Antibody substitutions against a plasmid stabilization protein

The target is a plasmid stabilization protein from the Microgenomates group: MTYQIFYVESVLEDIQRLDNVTKKRLKKKIEIYIKNPLRYASKLISPSLGTYRWRIGNYRVVFDLKDKQVIILKIKHRREIYR

The starting antibody Fv, with its heavy (H:) and light (L:) chains each numbered sequentially, is the first template: VH: EVQLVESGGGLVQPGGSLRLSCAASGYTNGIQIMNWVRQAPGKGLEWVGDINPFSGRTNYNQNFKDRFTISRDKSKNTAYLQMNSLRAEDTAVYYCARLPTPYSLDPDEFYWGQGTLVTVSS VL: DIQMTQSPSSLSASVGDRVTITCRASESLYLNGDNYLNWFQQKPGKAPKLLIYSATSLQSGVPSRFSGSGSGTDFTLTISSLQPEDFATYYCHQSVNILSAFGQGTKVEIK

Predicted complex (target, then binder):
Amino acid sequence: MTYQIFYVESVLEDIQRLDNVTKKRLKKKIEIYIKNPLRYASKLISPSLGTYRWRIGNYRVVFDLKDKQVIILKIKHRREIYR
Amino acid sequence: EVQLVESGGGLVQPGGSLRLSCAASGYTNGIQIMNWVRQAPGKGLEWVGDINPFSGRTNYNQNFKDRFTISRDKSKNTAYLQMNSLRAEDTAVYYCARLPTPYSLDPDEFYWGQGTLVTVSS
Amino acid sequence: DIQMTQSPSSLSASVGDRVTITCRASESLYLNGDNYLNWFQQKPGKAPKLLIYSATSLQSGVPSRFSGSGSGTDFTLTISSLQPEDFATYYCHQSVNILSAFGQGTKVEIK
Repeated sequence: MTYQIFYVESVLEDIQRLDNVTKKRLKKKIEIYIKNPLRYASKLISPSLGTYRWRIGNYRVVFDLKDKQVIILKIKHRREIYR
Repeated sequence: EVQLVESGGGLVQPGGSLRLSCAASGYTNGIQIMNWVRQAPGKGLEWVGDINPFSGRTNYNQNFKDRFTISRDKSKNTAYLQMNSLRAEDTAVYYCARLPTPYSLDPDEFYWGQGTLVTVSS
Repeated sequence: DIQMTQSPSSLSASVGDRVTITCRASESLYLNGDNYLNWFQQKPGKAPKLLIYSATSLQSGVPSRFSGSGSGTDFTLTISSLQPEDFATYYCHQSVNILSAFGQGTKVEIK
């Protein structure tokens, strides 16, 4: 099963703040997780943050699933995800 | 693998219009911003603009902003370049491409189509 | 808008020569610890191919004779020992912001 991945506009700003080493680490994990998104996800208690979360090192990736699409809503350091 | 295929090029008279298409196929897990880049005969690469096919948001090189419009059809995974008021200097090969951006996670997600030729001549 | 200027516009060299191409940006390409400067190679009749990203990082499959250096506004592509297959035009490209830009290109001809 192949999911399509999309990034909302505010996440583009999140990504541009990362250095290239962090970007590569995130990409490697996202490649694994996208094959079975819910296997690696936690469901979030607060719906205002999003539905699901991946943990990638010190980063949190919040996403929704819709129609075989993974929609990335946030990419934040674990200390900053609620801001 | 991701493939990008441009179409719609051809011969058009000055003052005319032409719509180019860029069909994308294959798997991707990166950011899917689609760029239009042109290259006049014997000249360098010139960025025309881009579109986020998910949101529909576009950005333009200001030299083209008034004459060219970028759009997409999400259902066909296709981006378009509408070119109006064409001039002889618009004669070029037009590429669609996924280029590095501030948002790029991986250089393996950058691809070029083979290009489509637009000739503007009387 | 960021202006990208390459030098030289063209050059001729022999197989085995060291070749250096420069690229200057009108504004800094440095952002968050990295320089967003890329180098593309284009052979006649073909679409461009990425060689180097983030100023110094080689794309997978690119021979080690290619290297990039520089920071801020001044960047260099070096081919340490020119090979016959390196006949091409080379473009620098900035990706520090949304408004993408290319240098005018440097044509490398092999004698």

All structures and binding changes here are computed predictions, not measurements.

If H:Asn29Tyr + H:Pro102Trp were adopted, would the pair be worth keeping for binding purposes?

Result: No, predicted binding declines. In the template, H:Asn29 in CDR-H1 only grazes the target, while H:Pro102 in CDR-H3 rests against target Gln16 and hydrogen-bonds to target Lys23 through its backbone. The mutant cannot be placed reliably. The aromatic rings may crowd the interface, but neither substitution can be blamed individually.

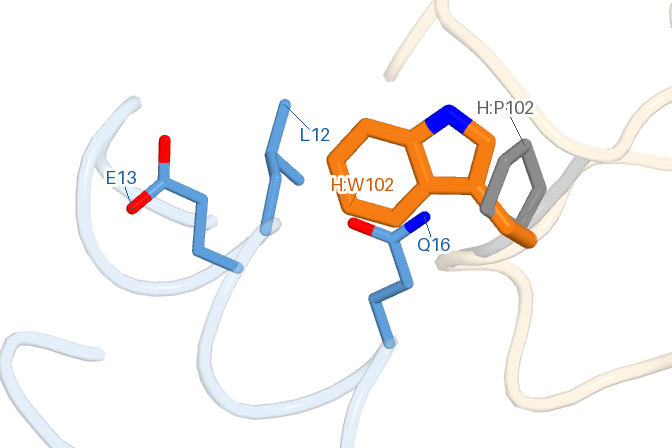
H:Pro102Trp is shown near target Leu12, Glu13 and Gln16, with the old side chain gray, the new one orange and the target's residues blue. Here and below, any dashes link polar atoms that lie close in one sampled model; only those that persist from model to model count as bonds in the text.

Is the L:Asn32Asp mutant predicted to bind less well than the template?

Result: Yes, far less well. L:Asn32 in CDR-L1 hydrogen-bonds to the backbone of target Gln16 and lies against target Arg17. The mutant's position is uncertain. Aspartate has nearly the same shape but lacks the amide hydrogen donor, which probably matters more than any attraction to the arginine.

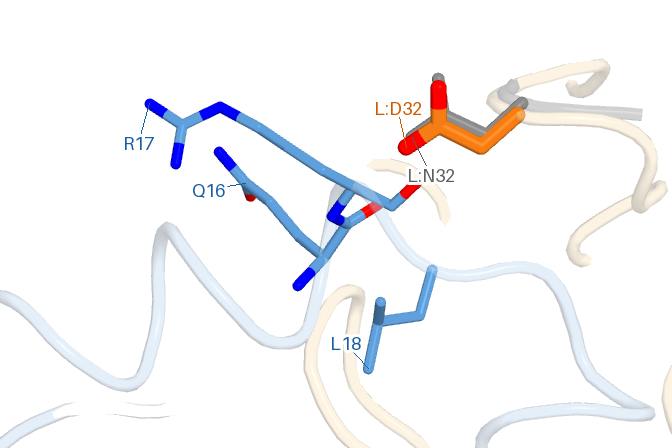
L:Asn32Asp is overlaid on the template's pose beside target Gln16, Arg17 and Leu18.

Is it true that H:Leu105Tyr + L:Leu31Trp would leave binding unaffected?

Result: No, predicted binding drops. H:Leu105 in CDR-H3 nestles among target Tyr7, Ile15, Lys23 and Lys27, whereas L:Leu31 in CDR-L1 merely brushes target Gln16. No dependable arrangement emerges for the mutant. The more enclosed H:105 is the likelier trouble spot, though this pair cannot establish that.

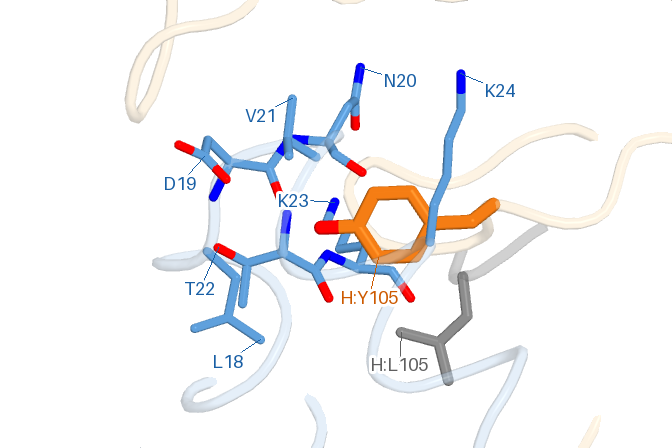
H:Leu105Tyr is overlaid on the template's pose with target residues Leu18 through Lys24.

Would H:Leu105Tyr be worth keeping on its own?

Result: No, predicted binding declines sharply, and the placement is again uncertain. Losing this leucine is therefore enough to do harm. Its branched side chain seems to suit a hollow formed by a target ring, an isoleucine and the hydrocarbon stems of lysines, where a long, rigid phenol may not fit. The contacts do not explain why the double mutant suffers less.

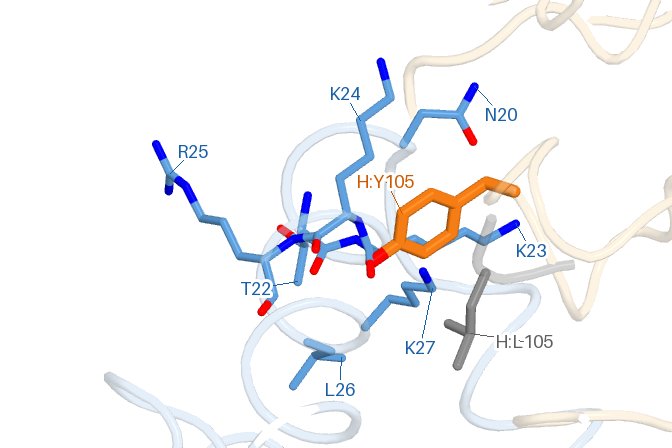
H:Leu105Tyr is overlaid on the template's pose with target Asn20 and Thr22 through Lys27.

Is the H:Gly30Phe + H:Pro102Tyr mutant predicted to bind less well than the template?

Result: No, about as well, so the template stays. Where H:Gly30 in CDR-H1 scarcely reaches the target, phenylalanine lies against target Ile5, Tyr7, Lys27, Ile30 and Glu31. H:Tyr102 preserves the proline's contacts, showing that a ring can be accommodated there. H:Asn29 and H:Ile31 gain backbone hydrogen bonds to target Ile5, but H:Ile31 leaves target Leu12 and H:Tyr103 leaves target Gln16. The gains and losses may cancel.

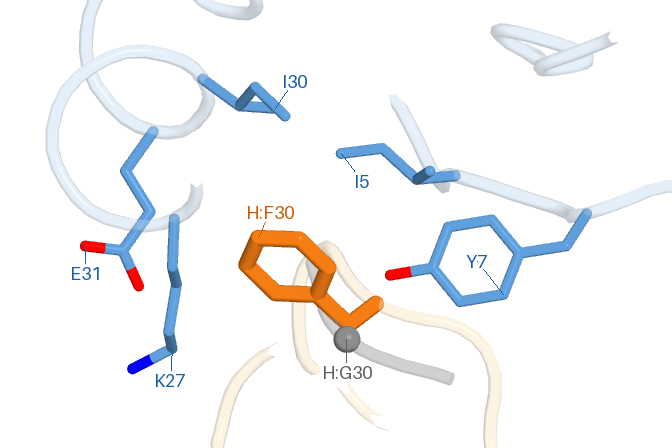
H:Gly30Phe is shown with target Ile5, Tyr7, Lys27, Ile30 and Glu31.

Is it true that H:Ser55Thr + H:Leu105Pro would leave binding unaffected?

Result: No, predicted binding drops. H:Ser55 in CDR-H2 hydrogen-bonds to target Glu9, and threonine retains a hydroxyl that could do the same. Proline, however, shortens the reach of H:105 and constrains its loop. That makes it the more plausible cause, but the substitutions are not separated and the mutant's contacts are unresolved.

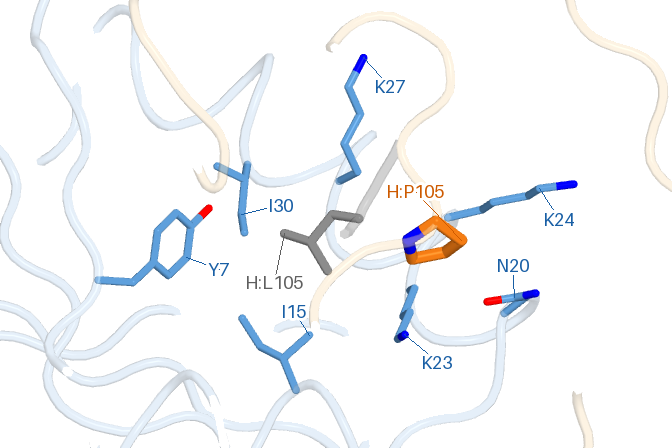
H:Leu105Pro is overlaid on the template's pose among target residues including Tyr7, Ile15, Lys23 and Lys27.

If H:Arg57Tyr were adopted, would it be worth keeping?

Result: No, predicted binding declines sharply. H:Arg57 in CDR-H2 forms a salt bridge with target Glu9, which also takes hydrogen bonds from H:Asn52 and H:Ser55. The mutant finds no well-defined position. Tyrosine can donate a hydrogen bond but carries no positive charge, so charge pairing appears important here.

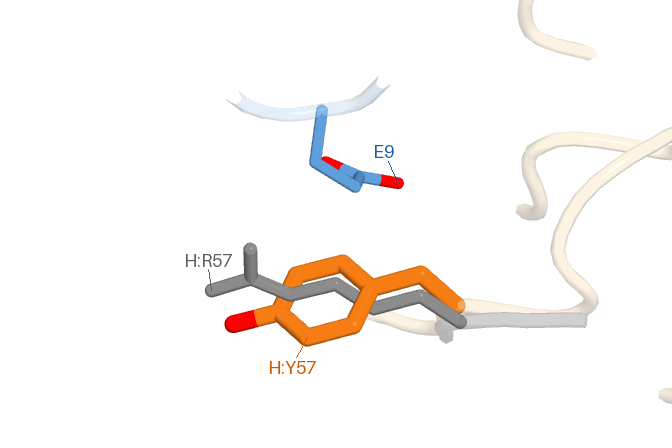
H:Arg57Tyr is overlaid on the template's pose next to target Glu9.

Is the H:Leu105Asp mutant predicted to bind less well than the template?

Result: Yes, far less well, and its placement is unreliable. An acid might seem suited to target Lys23 and Lys27, but the leucine also touches target Tyr7 and Ile15. Aspartate would sacrifice nonpolar contact and be costly to strip of water. Together with the tyrosine and proline mutants, this suggests a need for both hydrophobic character and the proper shape.

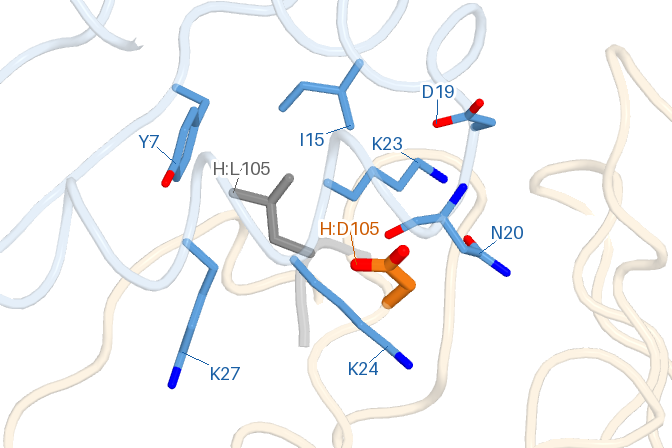
H:Leu105Asp is overlaid on the template's pose among target residues including Tyr7, Ile15, Lys23 and Lys27.

Is it true that H:Ile31Gln would leave binding unaffected?

Result: No, predicted binding rises, and this mutant becomes the template. H:Ile31 in CDR-H1 touches target Tyr7 and Leu12. Glutamine gives up Leu12 but stays against Tyr7 and hydrogen-bonds to its backbone, so its amide may be satisfying an exposed polar group on the target strand. Elsewhere, L:Asp34 gains a hydrogen bond to target Asn20, while H:Phe54 loses touch with target Ile71.

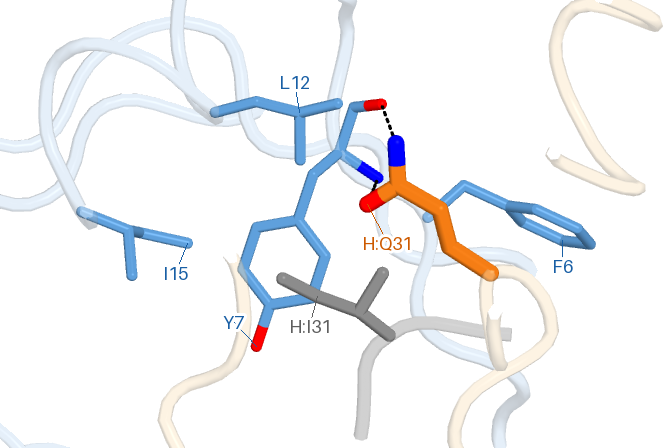
H:Ile31Gln is shown with target Phe6, Tyr7, Leu12 and Ile15.

If H:Thr101Val were adopted, would it be worth keeping?

Result: No, predicted binding declines. H:Thr101 in CDR-H3 makes only glancing contact with target Lys23, and the mutant cannot be positioned with confidence, so the contacts offer little explanation. Valine swaps a hydroxyl for a methyl group, and that hydroxyl may help shape the loop.

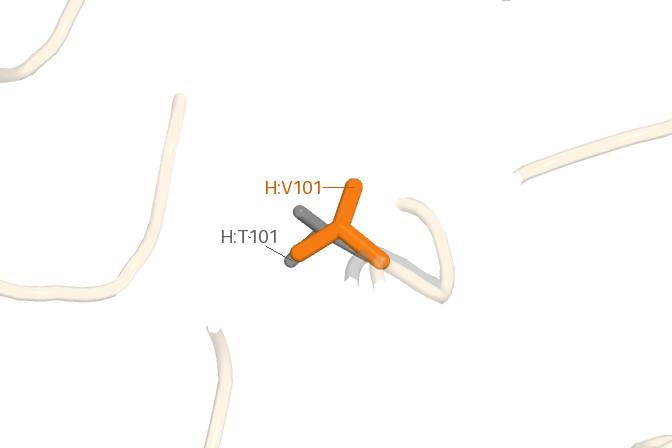
H:Thr101Val is shown with no target residue close enough to draw.

Is the L:Tyr36Phe mutant predicted to bind less well than the template?

Result: Yes, less well. In the current template, L:Tyr36 in CDR-L1 hydrogen-bonds to target Asn20 and Lys23. Phenylalanine keeps the ring but makes no lasting contact with the target. The hydroxyl thus appears to be what this polar patch needs.

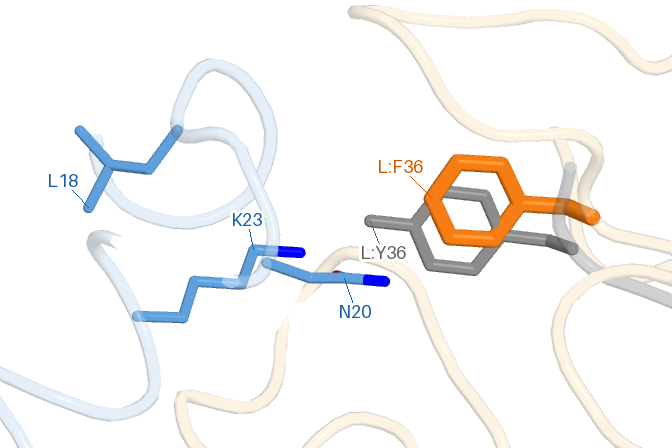
L:Tyr36Phe is shown with target Leu18, Asn20 and Lys23.

Is it true that L:Ile98Tyr would leave binding unaffected?

Result: No, predicted binding rises, and the substitution joins H:Ile31Gln in the template. L:Ile98 in CDR-L3 has no persistent target contact, whereas tyrosine hydrogen-bonds to target Glu13. Its greater length and polar tip probably let it reach an acid that isoleucine cannot engage. H:Ser55 also settles against target Glu9.

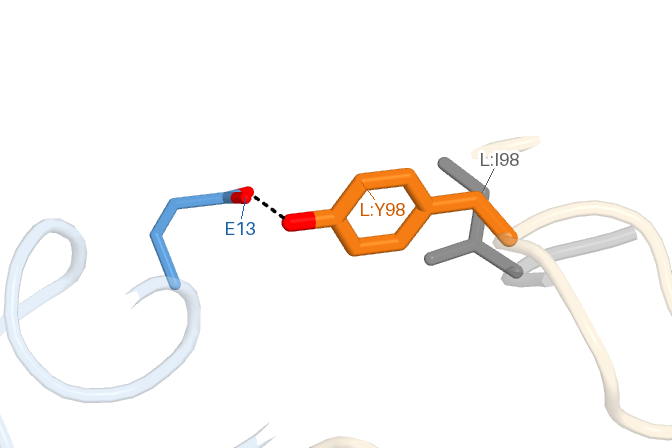
L:Ile98Tyr is shown with target Glu13.

If H:Pro53Leu + H:Phe110Asn were adopted, would the pair be worth keeping?

Result: Yes, predicted binding improves, and both enter the template. Neither H:53 in CDR-H2 nor H:110 in CDR-H3 holds a contact with the target, before or after. Instead, H:Gln32 now lies against target Tyr7 and hydrogen-bonds to its backbone. The benefit is presumably indirect, through loop shape, and cannot be assigned to either substitution.

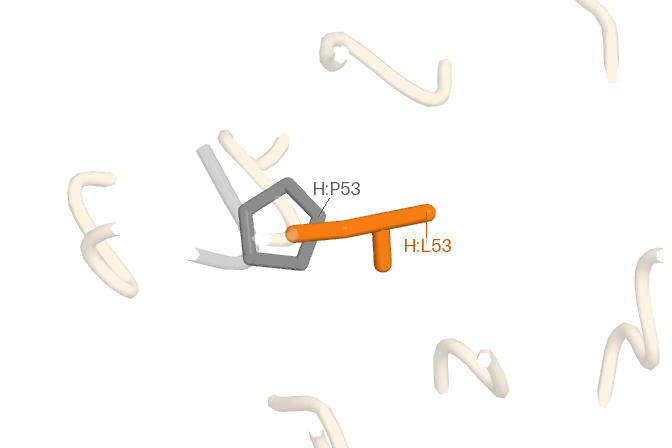
H:Pro53Leu is shown with no target residue close enough to draw.

Is the H:Ser55Asn + H:Pro102Leu mutant predicted to bind less well than the template?

Result: Yes, less well. H:Asn55 keeps the hydrogen bond to target Glu9 but loses the serine's snug fit against it. H:Leu102 touches target Gln16 and keeps the backbone bond to target Lys23, but lacks the proline's backbone-to-backbone bond with Gln16. H:Asn29 also loses its bond to target Tyr7, and H:Phe54 withdraws from target Tyr7 and Val8. Either substitution could be behind this apparent loosening.

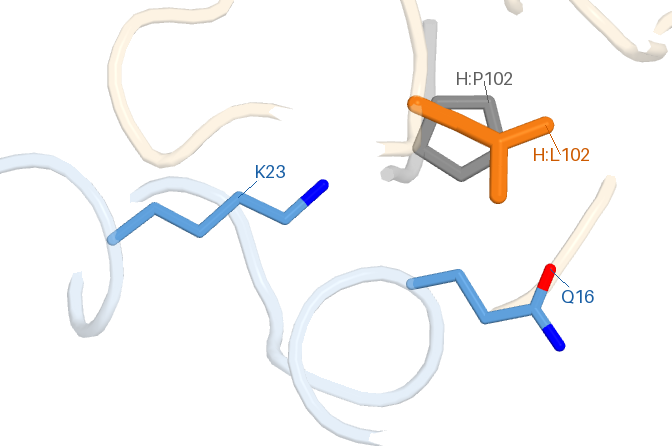
H:Pro102Leu is shown with target Gln16 and Lys23.

Is it true that H:Gln31Val + H:Met34Ile would leave binding unaffected?

Result: Yes, predicted binding is essentially unaffected, and the template stays. Neither CDR-H1 position maintains a target contact in either design. H:Gln31 no longer holds the backbone of target Tyr7 in this template, where H:Gln32 does so, which may explain why it can be replaced.

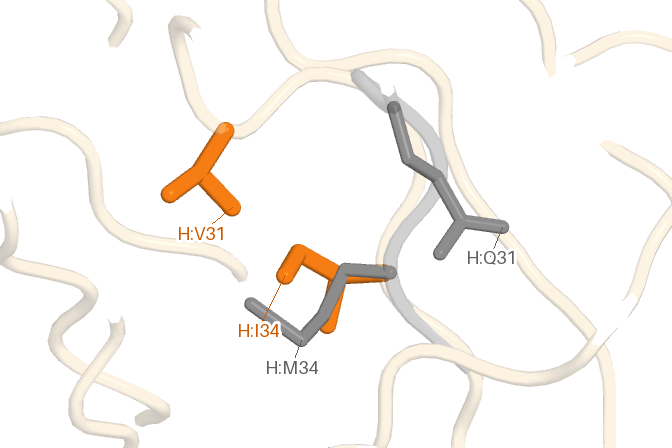
H:Gln31Val + H:Met34Ile is shown with the old binder overlaid on the new pose and no target residue close enough to draw.

Would H:Gln31Val be worth keeping on its own?

Result: Not especially; predicted binding barely changes, and it is not carried forward. This time valine touches target Tyr7 and Leu12, much as the original isoleucine does, while H:Gln32 stops resting against Tyr7. One contact seems to be traded for another. The value of glutamine at H:31 apparently depends on the surrounding design.

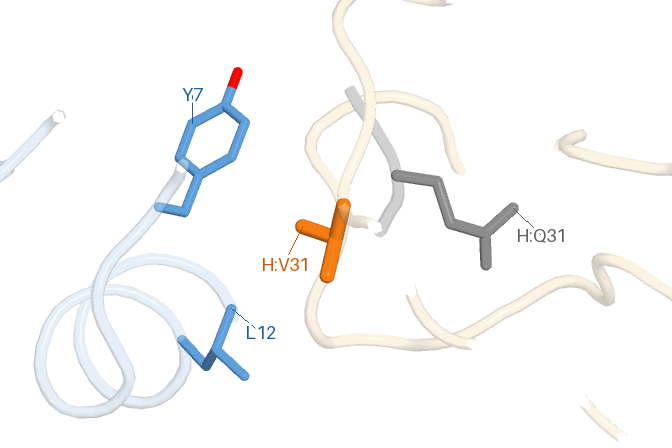
H:Gln31Val is shown with target Tyr7 and Leu12.

Is the H:Gly30Asn + H:Gln32Lys mutant predicted to bind less well than the template?

Result: No, about as well, and the template stays. H:Lys32 gives up the glutamine's contacts with target Phe6 and Tyr7, including the backbone hydrogen bond, while H:Asn30 reaches Phe6. H:Phe54 also loses target Ile71, and L:Tyr36 its bond to target Asn20. The contacts do not fully explain why these losses cost so little, but H:Gln32 is dispensable in this pairing.

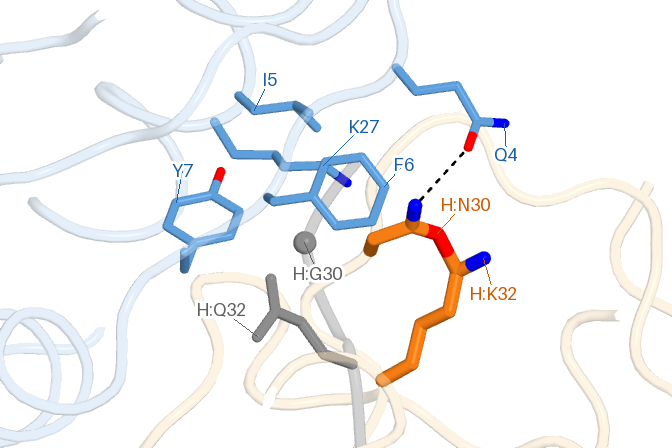
H:Gly30Asn + H:Gln32Lys is shown with target Gln4, Ile5, Phe6, Tyr7 and Lys27.

Is it true that H:Ser104Gly + H:Asp106Glu would leave binding unaffected?

Result: No, predicted binding drops sharply. In CDR-H3, H:Ser104 only skims target Ile15 and Lys23, while H:Asp106 forms a salt bridge with target Lys27. The mutant's placement is uncertain. Glutamate keeps the charge but extends it farther, and glycine adds flexibility, so either could unsettle H:Leu105 between them.

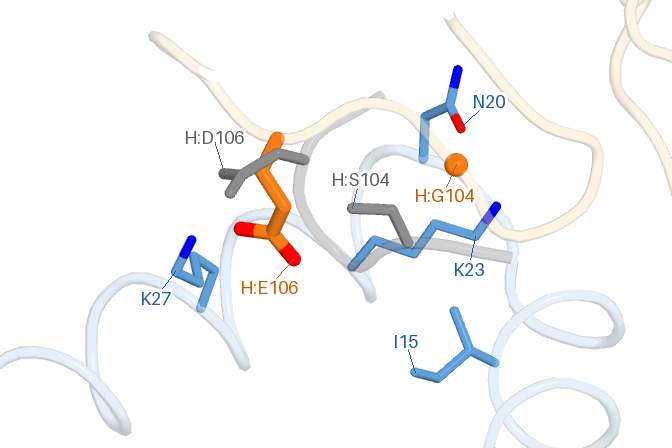
H:Ser104Gly + H:Asp106Glu is overlaid on the template's pose with target Ile15, Asn20, Lys23 and Lys27.

The best design carries H:Ile31Gln + H:Pro53Leu + H:Phe110Asn + L:Ile98Tyr and is predicted to bind far better than the starting antibody, with a confidently modelled interface: VH: EVQLVESGGGLVQPGGSLRLSCAASGYTNGQQIMNWVRQAPGKGLEWVGDINLFSGRTNYNQNFKDRFTISRDKSKNTAYLQMNSLRAEDTAVYYCARLPTPYSLDPDENYWGQGTLVTVSS VL: DIQMTQSPSSLSASVGDRVTITCRASESLYLNGDNYLNWFQQKPGKAPKLLIYSATSLQSGVPSRFSGSGSGTDFTLTISSLQPEDFATYYCHQSVNYLSAFGQGTKVEIK

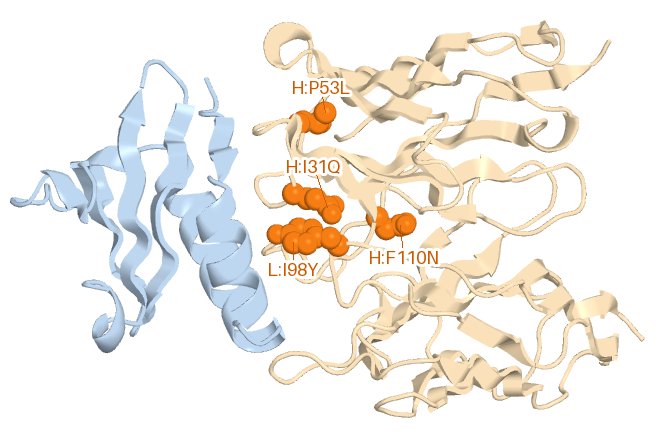
The whole final complex is shown with the target pale blue, the binder pale orange and the side chains that differ from the start as orange spheres.

Against this target, the predictions favor a medium-sized, branched hydrophobic side chain at H:105, where leucine sits among target Tyr7, Ile15, Lys23, Leu26 and Lys27. Polar partners surround it: a positive charge at H:57 for target Glu9, an amide at L:32 for target Gln16, and tyrosine hydroxyls at L:36 for target Asn20 and Lys23 and at L:98 for target Glu13. H:Asp106 pairs with target Lys27, and H:Asn52 and H:Ser55 help hold target Glu9, though none of these is tested alone.

The target strand around Phe6 and Tyr7 offers nonpolar surface to H:Phe54 and backbone hydrogen bonding to CDR-H1. Positions H:30 to H:32 tolerate several side chains, but extra contact there does not guarantee better predicted binding. Residues without direct contact also matter, as the H:Leu53 and H:Asn110 pair shows.

The predictions argue against tyrosine or aspartate at H:105, removing the charge at H:57, putting an acid at L:32, and stripping the hydroxyl from L:36 or H:101. They also advise caution with proline at H:105 and with changes to its neighbors, even ones that look conservative.